A binder for this Bacillus histidine phosphatase family protein faces a mixed chemical problem. The site sets charged and polar groups among hydrophobic side chains, largely on loops, and any polar group that loses its water on binding needs a new partner. The binder is an 85-residue miniprotein, and each design makes substitutions in the parent, the best binder so far. All structures and changes in binding come from computation, not measurement.

Target sequence: MADFSGRNIDKNQLLETLKKGGYVLYFRHADPAETTGDPGLSNEGIKKSELLKSLFVREKINVLSPVWVSPAKRTKQTAEVIFGTEKIQIDTALYNMDVILKDNPVGDEKDTKVRLIKMLETIPNSEMNTVIIGHHFTFGIENIRIPYLGVVVIRPMGIGEGYEVIANLEL

Starting binder: GLTPEERRILARGSELRAQAYDANTKLNALDDPKPVAVGDETPEQQELIAELDRIAAKYKQIARPLKRTQRKAKRLAEEAARRGQ

Modelled complex:
Amino acid sequence: MADFSGRNIDKNQLLETLKKGGYVLYFRHADPAETTGDPGLSNEGIKKSELLKSLFVREKINVLSPVWVSPAKRTKQTAEVIFGTEKIQIDTALYNMDVILKDNPVGDEKDTKVRLIKMLETIPNSEMNTVIIGHHFTFGIENIRIPYLGVVVIRPMGIGEGYEVIANLEL
Amino acid sequence: GLTPEERRILARGSELRAQAYDANTKLNALDDPKPVAVGDETPEQQELIAELDRIAAKYKQIARPLKRTQRKAKRLAEEAARRGQ
Repeated sequence: MADFSGRNIDKNQLLETLKKGGYVLYFRHADPAETTGDPGLSNEGIKKSELLKSLFVREKINVLSPVWVSPAKRTKQTAEVIFGTEKIQIDTALYNMDVILKDNPVGDEKDTKVRLIKMLETIPNSEMNTVIIGHHFTFGIENIRIPYLGVVVIRPMGIGEGYEVIANLEL
Repeated sequence: GLTPEERRILARGSELRAQAYDANTKLNALDDPKPVAVGDETPEQQELIAELDRIAAKYKQIARPLKRTQRKAKRLAEEAARRGQ
């Protein structure tokens, strides 16, 4: 199965890798309702989220608490359907992922960038994966296009040591 | 310190990242109040995506020497901090 950037990736091999843990999984929220304002998920978005929940359970992919979400209803509802409400933590920084691309952040952007970079660089506990449910984000120079409920799989290298995008696909 | 060529590489990387930041923020602003599925992008969104593709291609051309230079710059800054400079 090809990833979003055109690379071929063996999905079964990726799932085995995720069972071992050590990754950050950045999901775009599932399909939103067609209303204005702060819509939740469409019926299709809920259905896709339920299928993804089943995949995590079936494949025994462990997820570290908390699951990070933005303040938007669509990201919260995605996480609620897949992982339940007890694991969720809102971070307003996730509404502004673009700041990680900014060399010289100013004011509140400095803290925003620190928090986001920490999420991407922190190696999760043994056999666990960090999950972030956010919005479309290219990861800058990567120019990634993330479909609804698509995932960017990130290998953190440690705080202050960077991170690497290793895959992007629909699971 | 850094050589003139190394400074030019860092400056070029910074320019490309700034261009990517600008295009990304414009693209995300068009997506945020009403998200758009991949494949359903408007002409304005398509133009920004194409611009990001061009920036990515330019960045790829310098990625290896840029990363090497960034590591050198980090080492030099850490050394200066230890000396109190």

Problem: Is Ser14Asn predicted to weaken or strengthen association with the target?

Solution: It weakens it. In the binder's first helix, Ser14 hydrogen-bonds to target Asp103. Asparagine is also polar, though longer, but the variant cannot be placed reliably, so the cause is unclear.

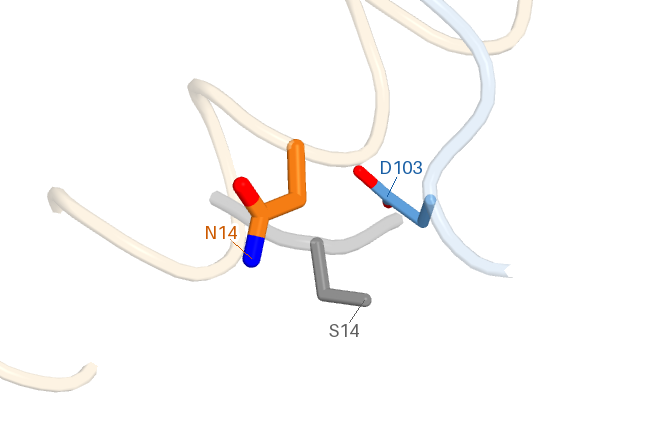
Ser14Asn is shown near target Asp103, with the old side chain gray, the new one orange and target residues blue. In every panel, a dashed line is a polar contact in that particular model; the discussion ignores those that don't recur across predictions.

Problem: Does Lys34Arg with Ile55Asp represent a predicted improvement in binding?

Solution: No, a large regression, with no dependable binding pose. Binder loop residue Lys34 only grazes target Glu34, as second-helix Ile55 does target Ile141. Putting a charge in place of a hydrophobic side chain may be costly, but the substitutions are not tested separately.

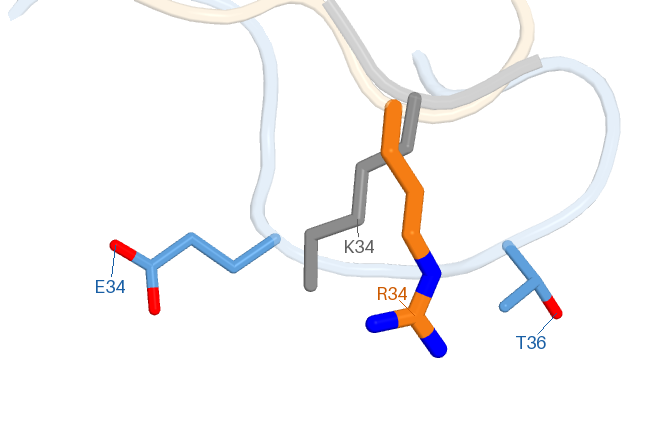
Lys34Arg is shown with target Glu34 and Thr36.

Problem: Can Pro35Phe with Ile49Met be regarded as beneficial for engaging the target?

Solution: No, it is predicted to be highly detrimental, and the pose is uncertain. Binder loop residue Pro35 nestles against target His29, Pro32, Arg74 and Tyr148, while second-helix Ile49 lies against target Arg145 and makes a backbone hydrogen bond to Asn143. Phenylalanine may be too bulky for proline's niche, though methionine could also contribute.

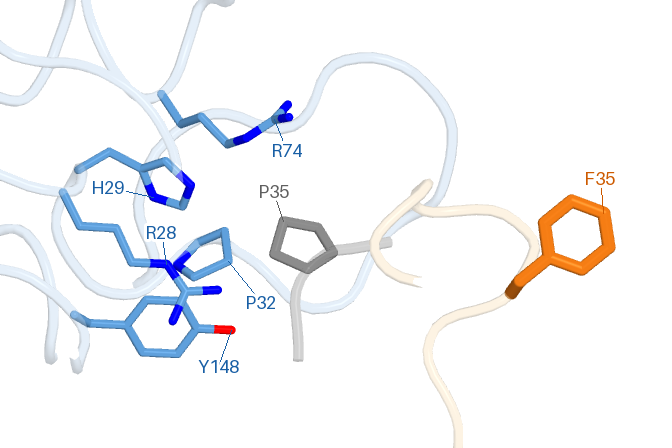
Pro35Phe is overlaid on the parent's pose near target Arg28, His29, Pro32, Arg74 and Tyr148.

Problem: Would Tyr21Met with Asn24Met disrupt binding?

Solution: Yes, severe disruption is predicted, and no trustworthy pose emerges. In the binder's first helix, Tyr21 rests on target Asp98, Leu101 and Lys102, while Asn24 touches Leu101 and hydrogen-bonds to Thr138. Flexible methionines supply neither a ring nor an amide, and either loss could matter.

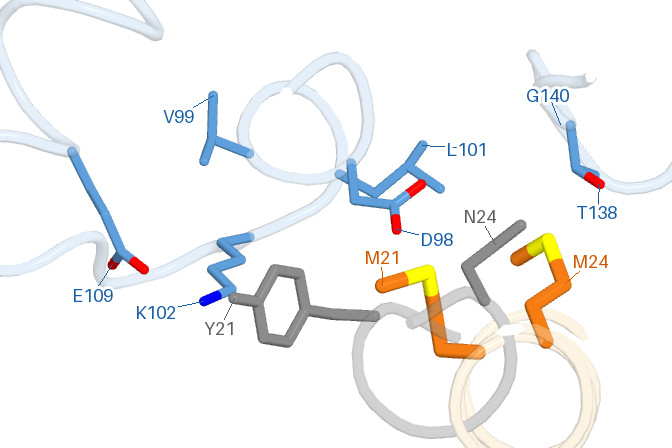
Tyr21Met and Asn24Met are shown with target residues including Asp98, Leu101, Lys102 and Thr138.

Problem: Where does Tyr21Phe with Asn24Tyr stand relative to the parent in predicted binding?

Solution: Far behind, with its placement unresolved. Phenylalanine preserves the ring that meets target Leu101 and Lys102, so suspicion falls on the bulky tyrosine near target Thr138. However, losing the hydroxyl of binder Tyr21 may also count.

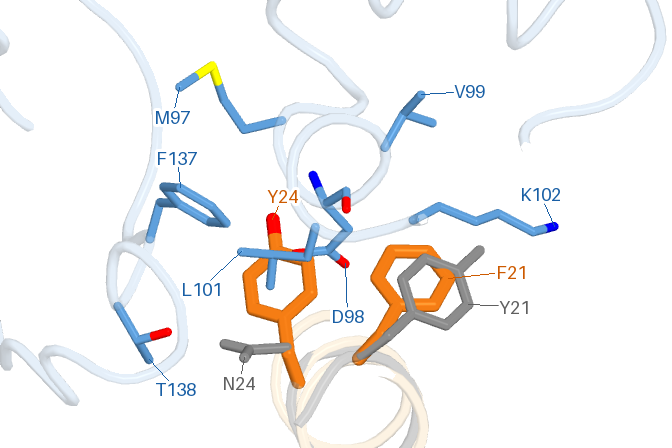
Tyr21Phe and Asn24Tyr are overlaid on the parent's pose near target Asp98, Leu101, Lys102 and Thr138.

Problem: What is the expected effect of Asn24His with Ala37Pro?

Solution: Binding is expected to diminish. Binder His24 keeps asparagine's contacts, adds a hydrogen bond to target Asp98 and reaches Phe137. In the binder's loop, Pro37 still touches target Tyr148 but loses alanine's backbone hydrogen bond to it. Proline has no backbone NH to donate, which plausibly outweighs any gain from histidine.

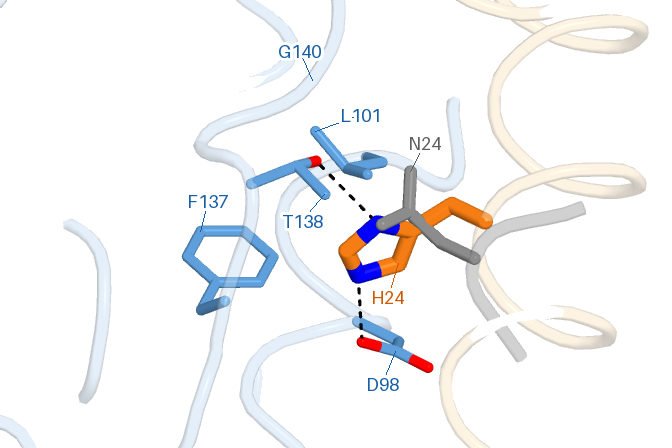
Asn24His is shown with target Asp98, Leu101, Phe137, Thr138 and Gly140.

Problem: Is Asn28His predicted to weaken or strengthen association?

Solution: It strengthens it, and this design becomes the parent. Both residues hydrogen-bond from the binder's first helix to target Asp98, so the contacts do not explain the gain. The imidazole may fill the space better while still satisfying the carboxylate.

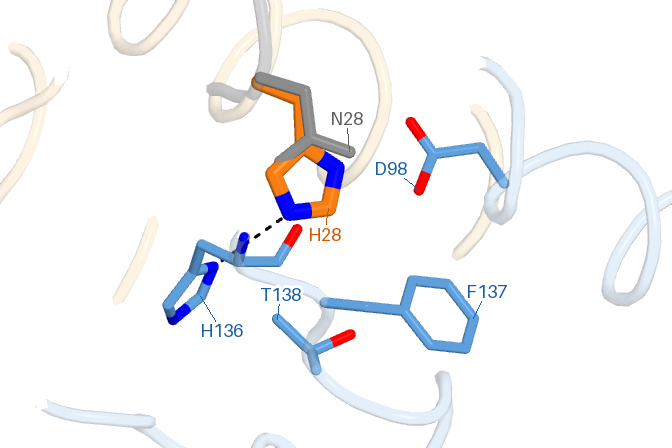
Asn28His is shown with target Asp98, His136, Phe137 and Thr138.

Problem: Does His28Phe with Glu41Asp represent a predicted improvement?

Solution: No, a steep regression that leaves the pose in doubt. Phenylalanine cannot reproduce the hydrogen bond from binder His28 to target Asp98. In the binder's loop, a shorter aspartate may fail to maintain Glu41's salt bridge with target Arg145. Either could be responsible.

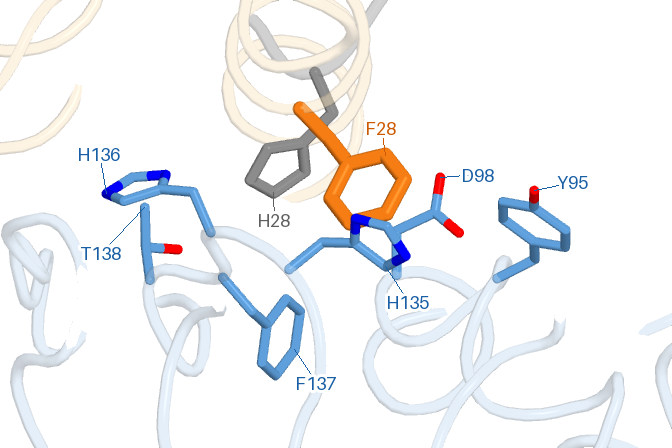
His28Phe is shown with target residues including Tyr95, Asp98, His136 and Phe137.

Problem: Can Leu27Gln with Tyr59Val be regarded as beneficial?

Solution: No, it is predicted to be very detrimental, with no reliable placement. The binder's first-helix Leu27 only skims target Thr138 and Arg145, while second-helix Tyr59 leans on target Ile141. One substitution adds polarity and the other removes bulk, so hydrophobic packing may suffer at either position.

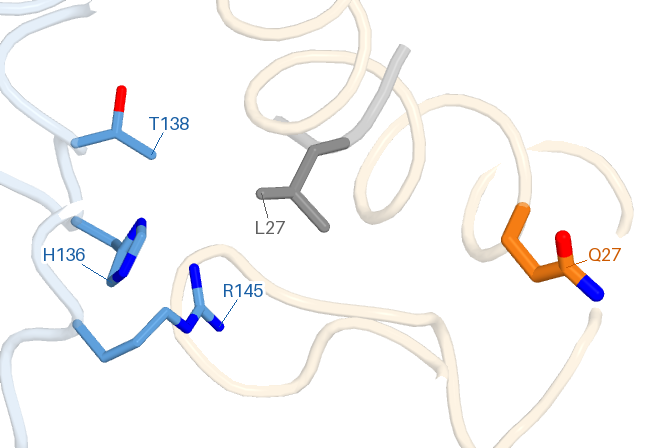
Leu27Gln is overlaid on the parent's pose near target His136, Thr138 and Arg145.

Problem: Would Thr25Val with Ala56Ser disrupt binding?

Solution: No, it enhances predicted binding, and both substitutions carry forward. In the binder's first helix, Val25 sits against target Asp98 as threonine does. In the second, Ser56 retains alanine's contact with target Ile141 and adds a hydrogen bond to its backbone. Binder Val38 also gains contact with target Ile146. The new bond is an attractive explanation, but serine's contribution is not isolated.

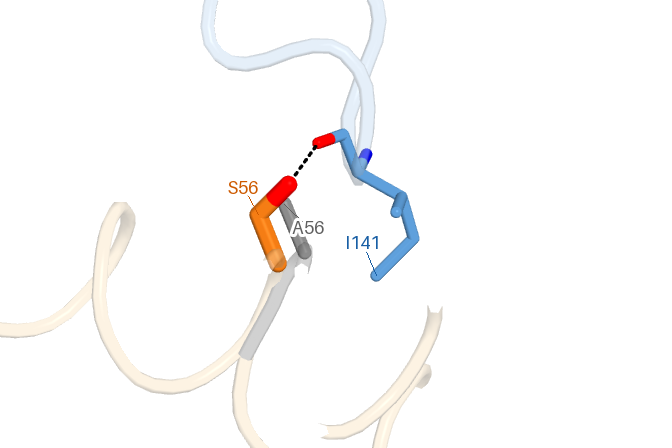
Ala56Ser is shown with target Ile141.

Problem: Where does Pro33Lys with Asp53Glu stand relative to the parent?

Solution: About level in predicted binding, so the parent stays. Binder loop residue Pro33 has only glancing contacts, and lysine makes no lasting ones. In the second helix, Glu53 loses aspartate's hydrogen bond to target Asn143. Binder Asp32 loses its salt bridge to target Arg74, and binder Ser56 its packing against Ile141. Binder His28 may compensate through new contacts with target Asp98, Phe137 and the Thr138 backbone.

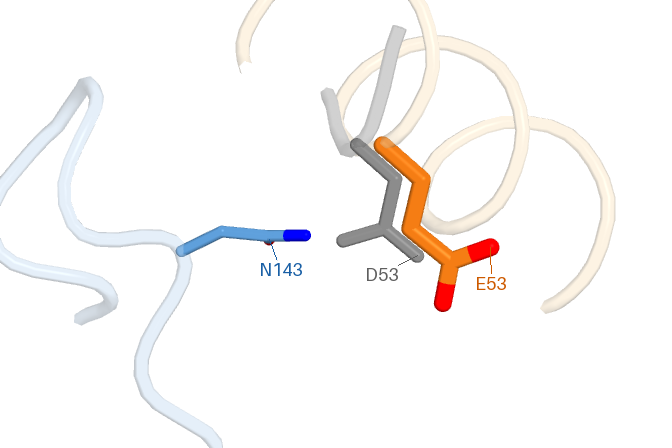
Asp53Glu is shown with target Asn143.

Problem: What should Asp31His be expected to do to binding?

Solution: Diminish it. Late in the binder's first helix, Asp31 forms a salt bridge with target Arg28, whereas histidine rests against target His136. Binder Asp32 also loses target Arg74, and binder Val38 loses Ile146. This single substitution suggests that a negative charge belongs opposite the target's Arg28.

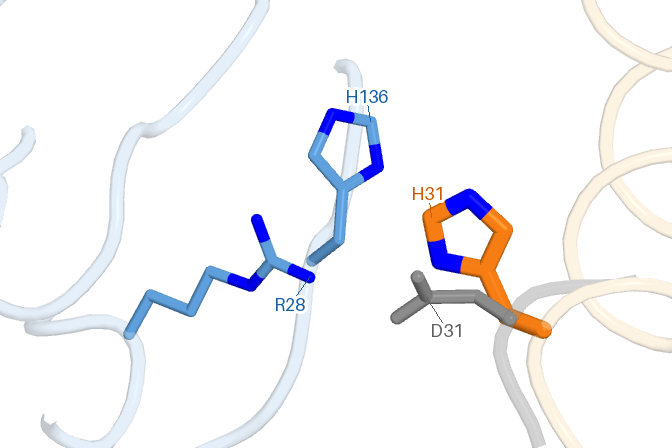
Asp31His is shown with target Arg28 and His136.

Problem: Is Arg17Met with Val38Ile predicted to weaken or strengthen association?

Solution: It weakens it. In the binder's first helix, Met17 trades arginine's salt bridge with target Asp103 for contact with Ile141. In the loop, Ile38 meets target Arg145, Ile146 and Pro147 just as valine does. The lost charge pair is therefore the likelier cause.

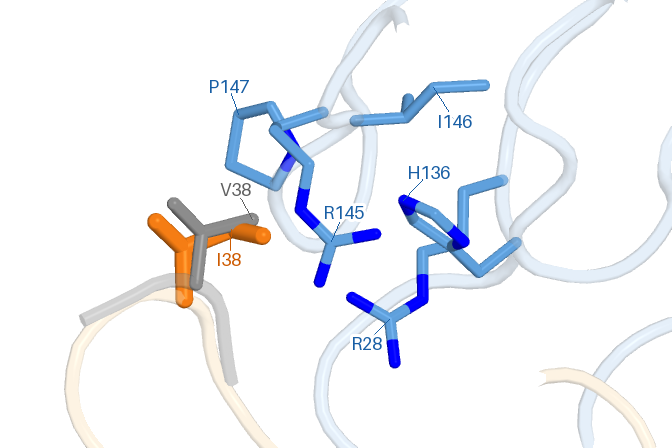
Val38Ile is shown with target Arg28, His136, Arg145, Ile146 and Pro147.

Problem: Does Val25Ala with Tyr59Met represent a predicted improvement?

Solution: No, a regression. Binder Ala25 scarcely reaches target Asp98, which valine packs against. Binder Met59 still meets target Ile141, though without tyrosine's broad ring, and binder Val38 loses target Ile146. Thinner packing at either substituted position may be responsible.

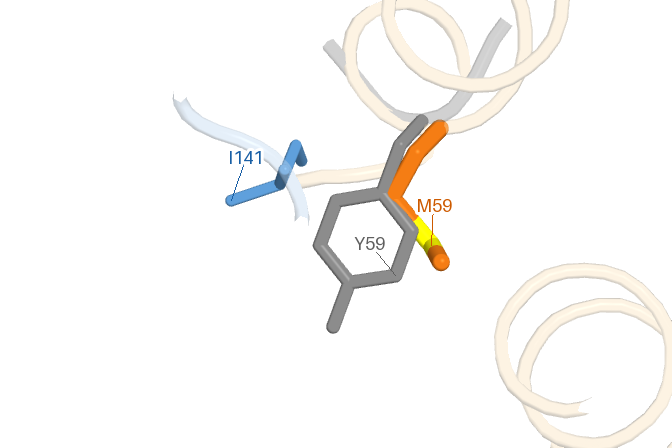
Tyr59Met is shown with target Ile141.

Problem: Can Ala20Phe with Asp32His be regarded as beneficial?

Solution: Yes, it is predicted to be beneficial, and both first-helix substitutions are kept. Where binder Ala20 only brushes target Ile141, phenylalanine spreads across Leu101, Thr138, Gly140, Ile141 and Asn143. Binder His32 gives up aspartate's salt bridge to target Arg74, but makes backbone-mediated hydrogen bonds with Arg74 and Tyr95 and fits against Tyr95, Asn96 and His135.

Nearby, binder Asn24 exchanges target Leu101 and Thr138 for a hydrogen bond to Asp98. Binder His28 settles against target Asp98 and bonds to the His136 backbone, while binder Ser14 releases target Asp103. Both new rings plausibly fill unused space, but their effects cannot be separated.

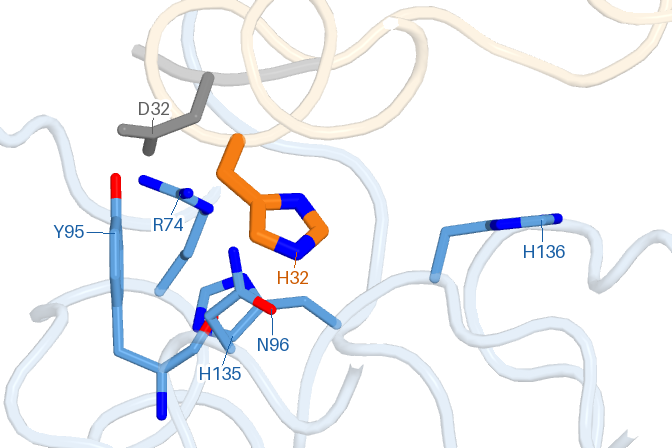
Asp32His is shown with target Arg74, Tyr95, Asn96, His135 and His136.

This design is the best overall, combining Ala20Phe, Thr25Val, Asn28His, Asp32His and Ala56Ser. It is predicted to bind far better than the starting binder, with a confidently modelled interface.

Final binder: GLTPEERRILARGSELRAQFYDANVKLHALDHPKPVAVGDETPEQQELIAELDRISAKYKQIARPLKRTQRKAKRLAEEAARRGQ

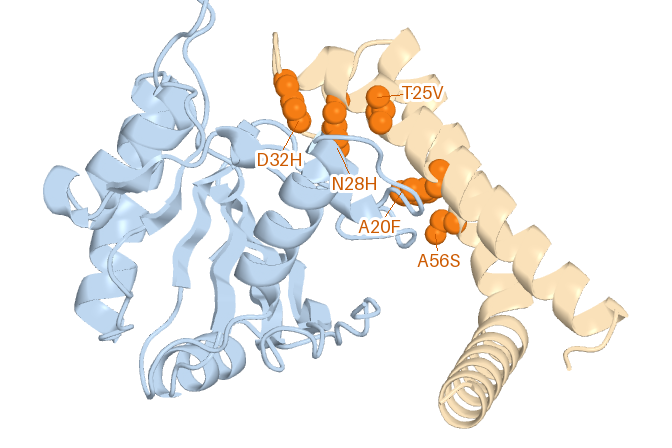
The final complex shows the target in pale blue, the binder in pale orange and side chains that differ from the start as orange spheres.

The predictions favor a first helix with aromatic side chains at binder positions 20 and 21, covering target Leu101 and its surroundings, and with Asn24, Val25 and His28 gathered around target Asp98. They favor binder Arg17 opposite target Asp103, binder Asp31 opposite target Arg28, and binder His32 beside target Tyr95. In the binder's loop, compact Pro35 and an available backbone NH at position 37 suit the region around target Tyr148. In its second helix, a small hydroxyl at 56 and a ring at 59 suit target Ile141.

The predictions discourage removing the charges at binder positions 17 and 31, placing proline at 37, enlarging Pro35, losing hydrogen bonding at 28, or making the lightly engaged Leu27 and Ile55 polar. The evidence is clearest for His28 and Asp31, which are tested alone, while most other preferences are inferred from paired substitutions.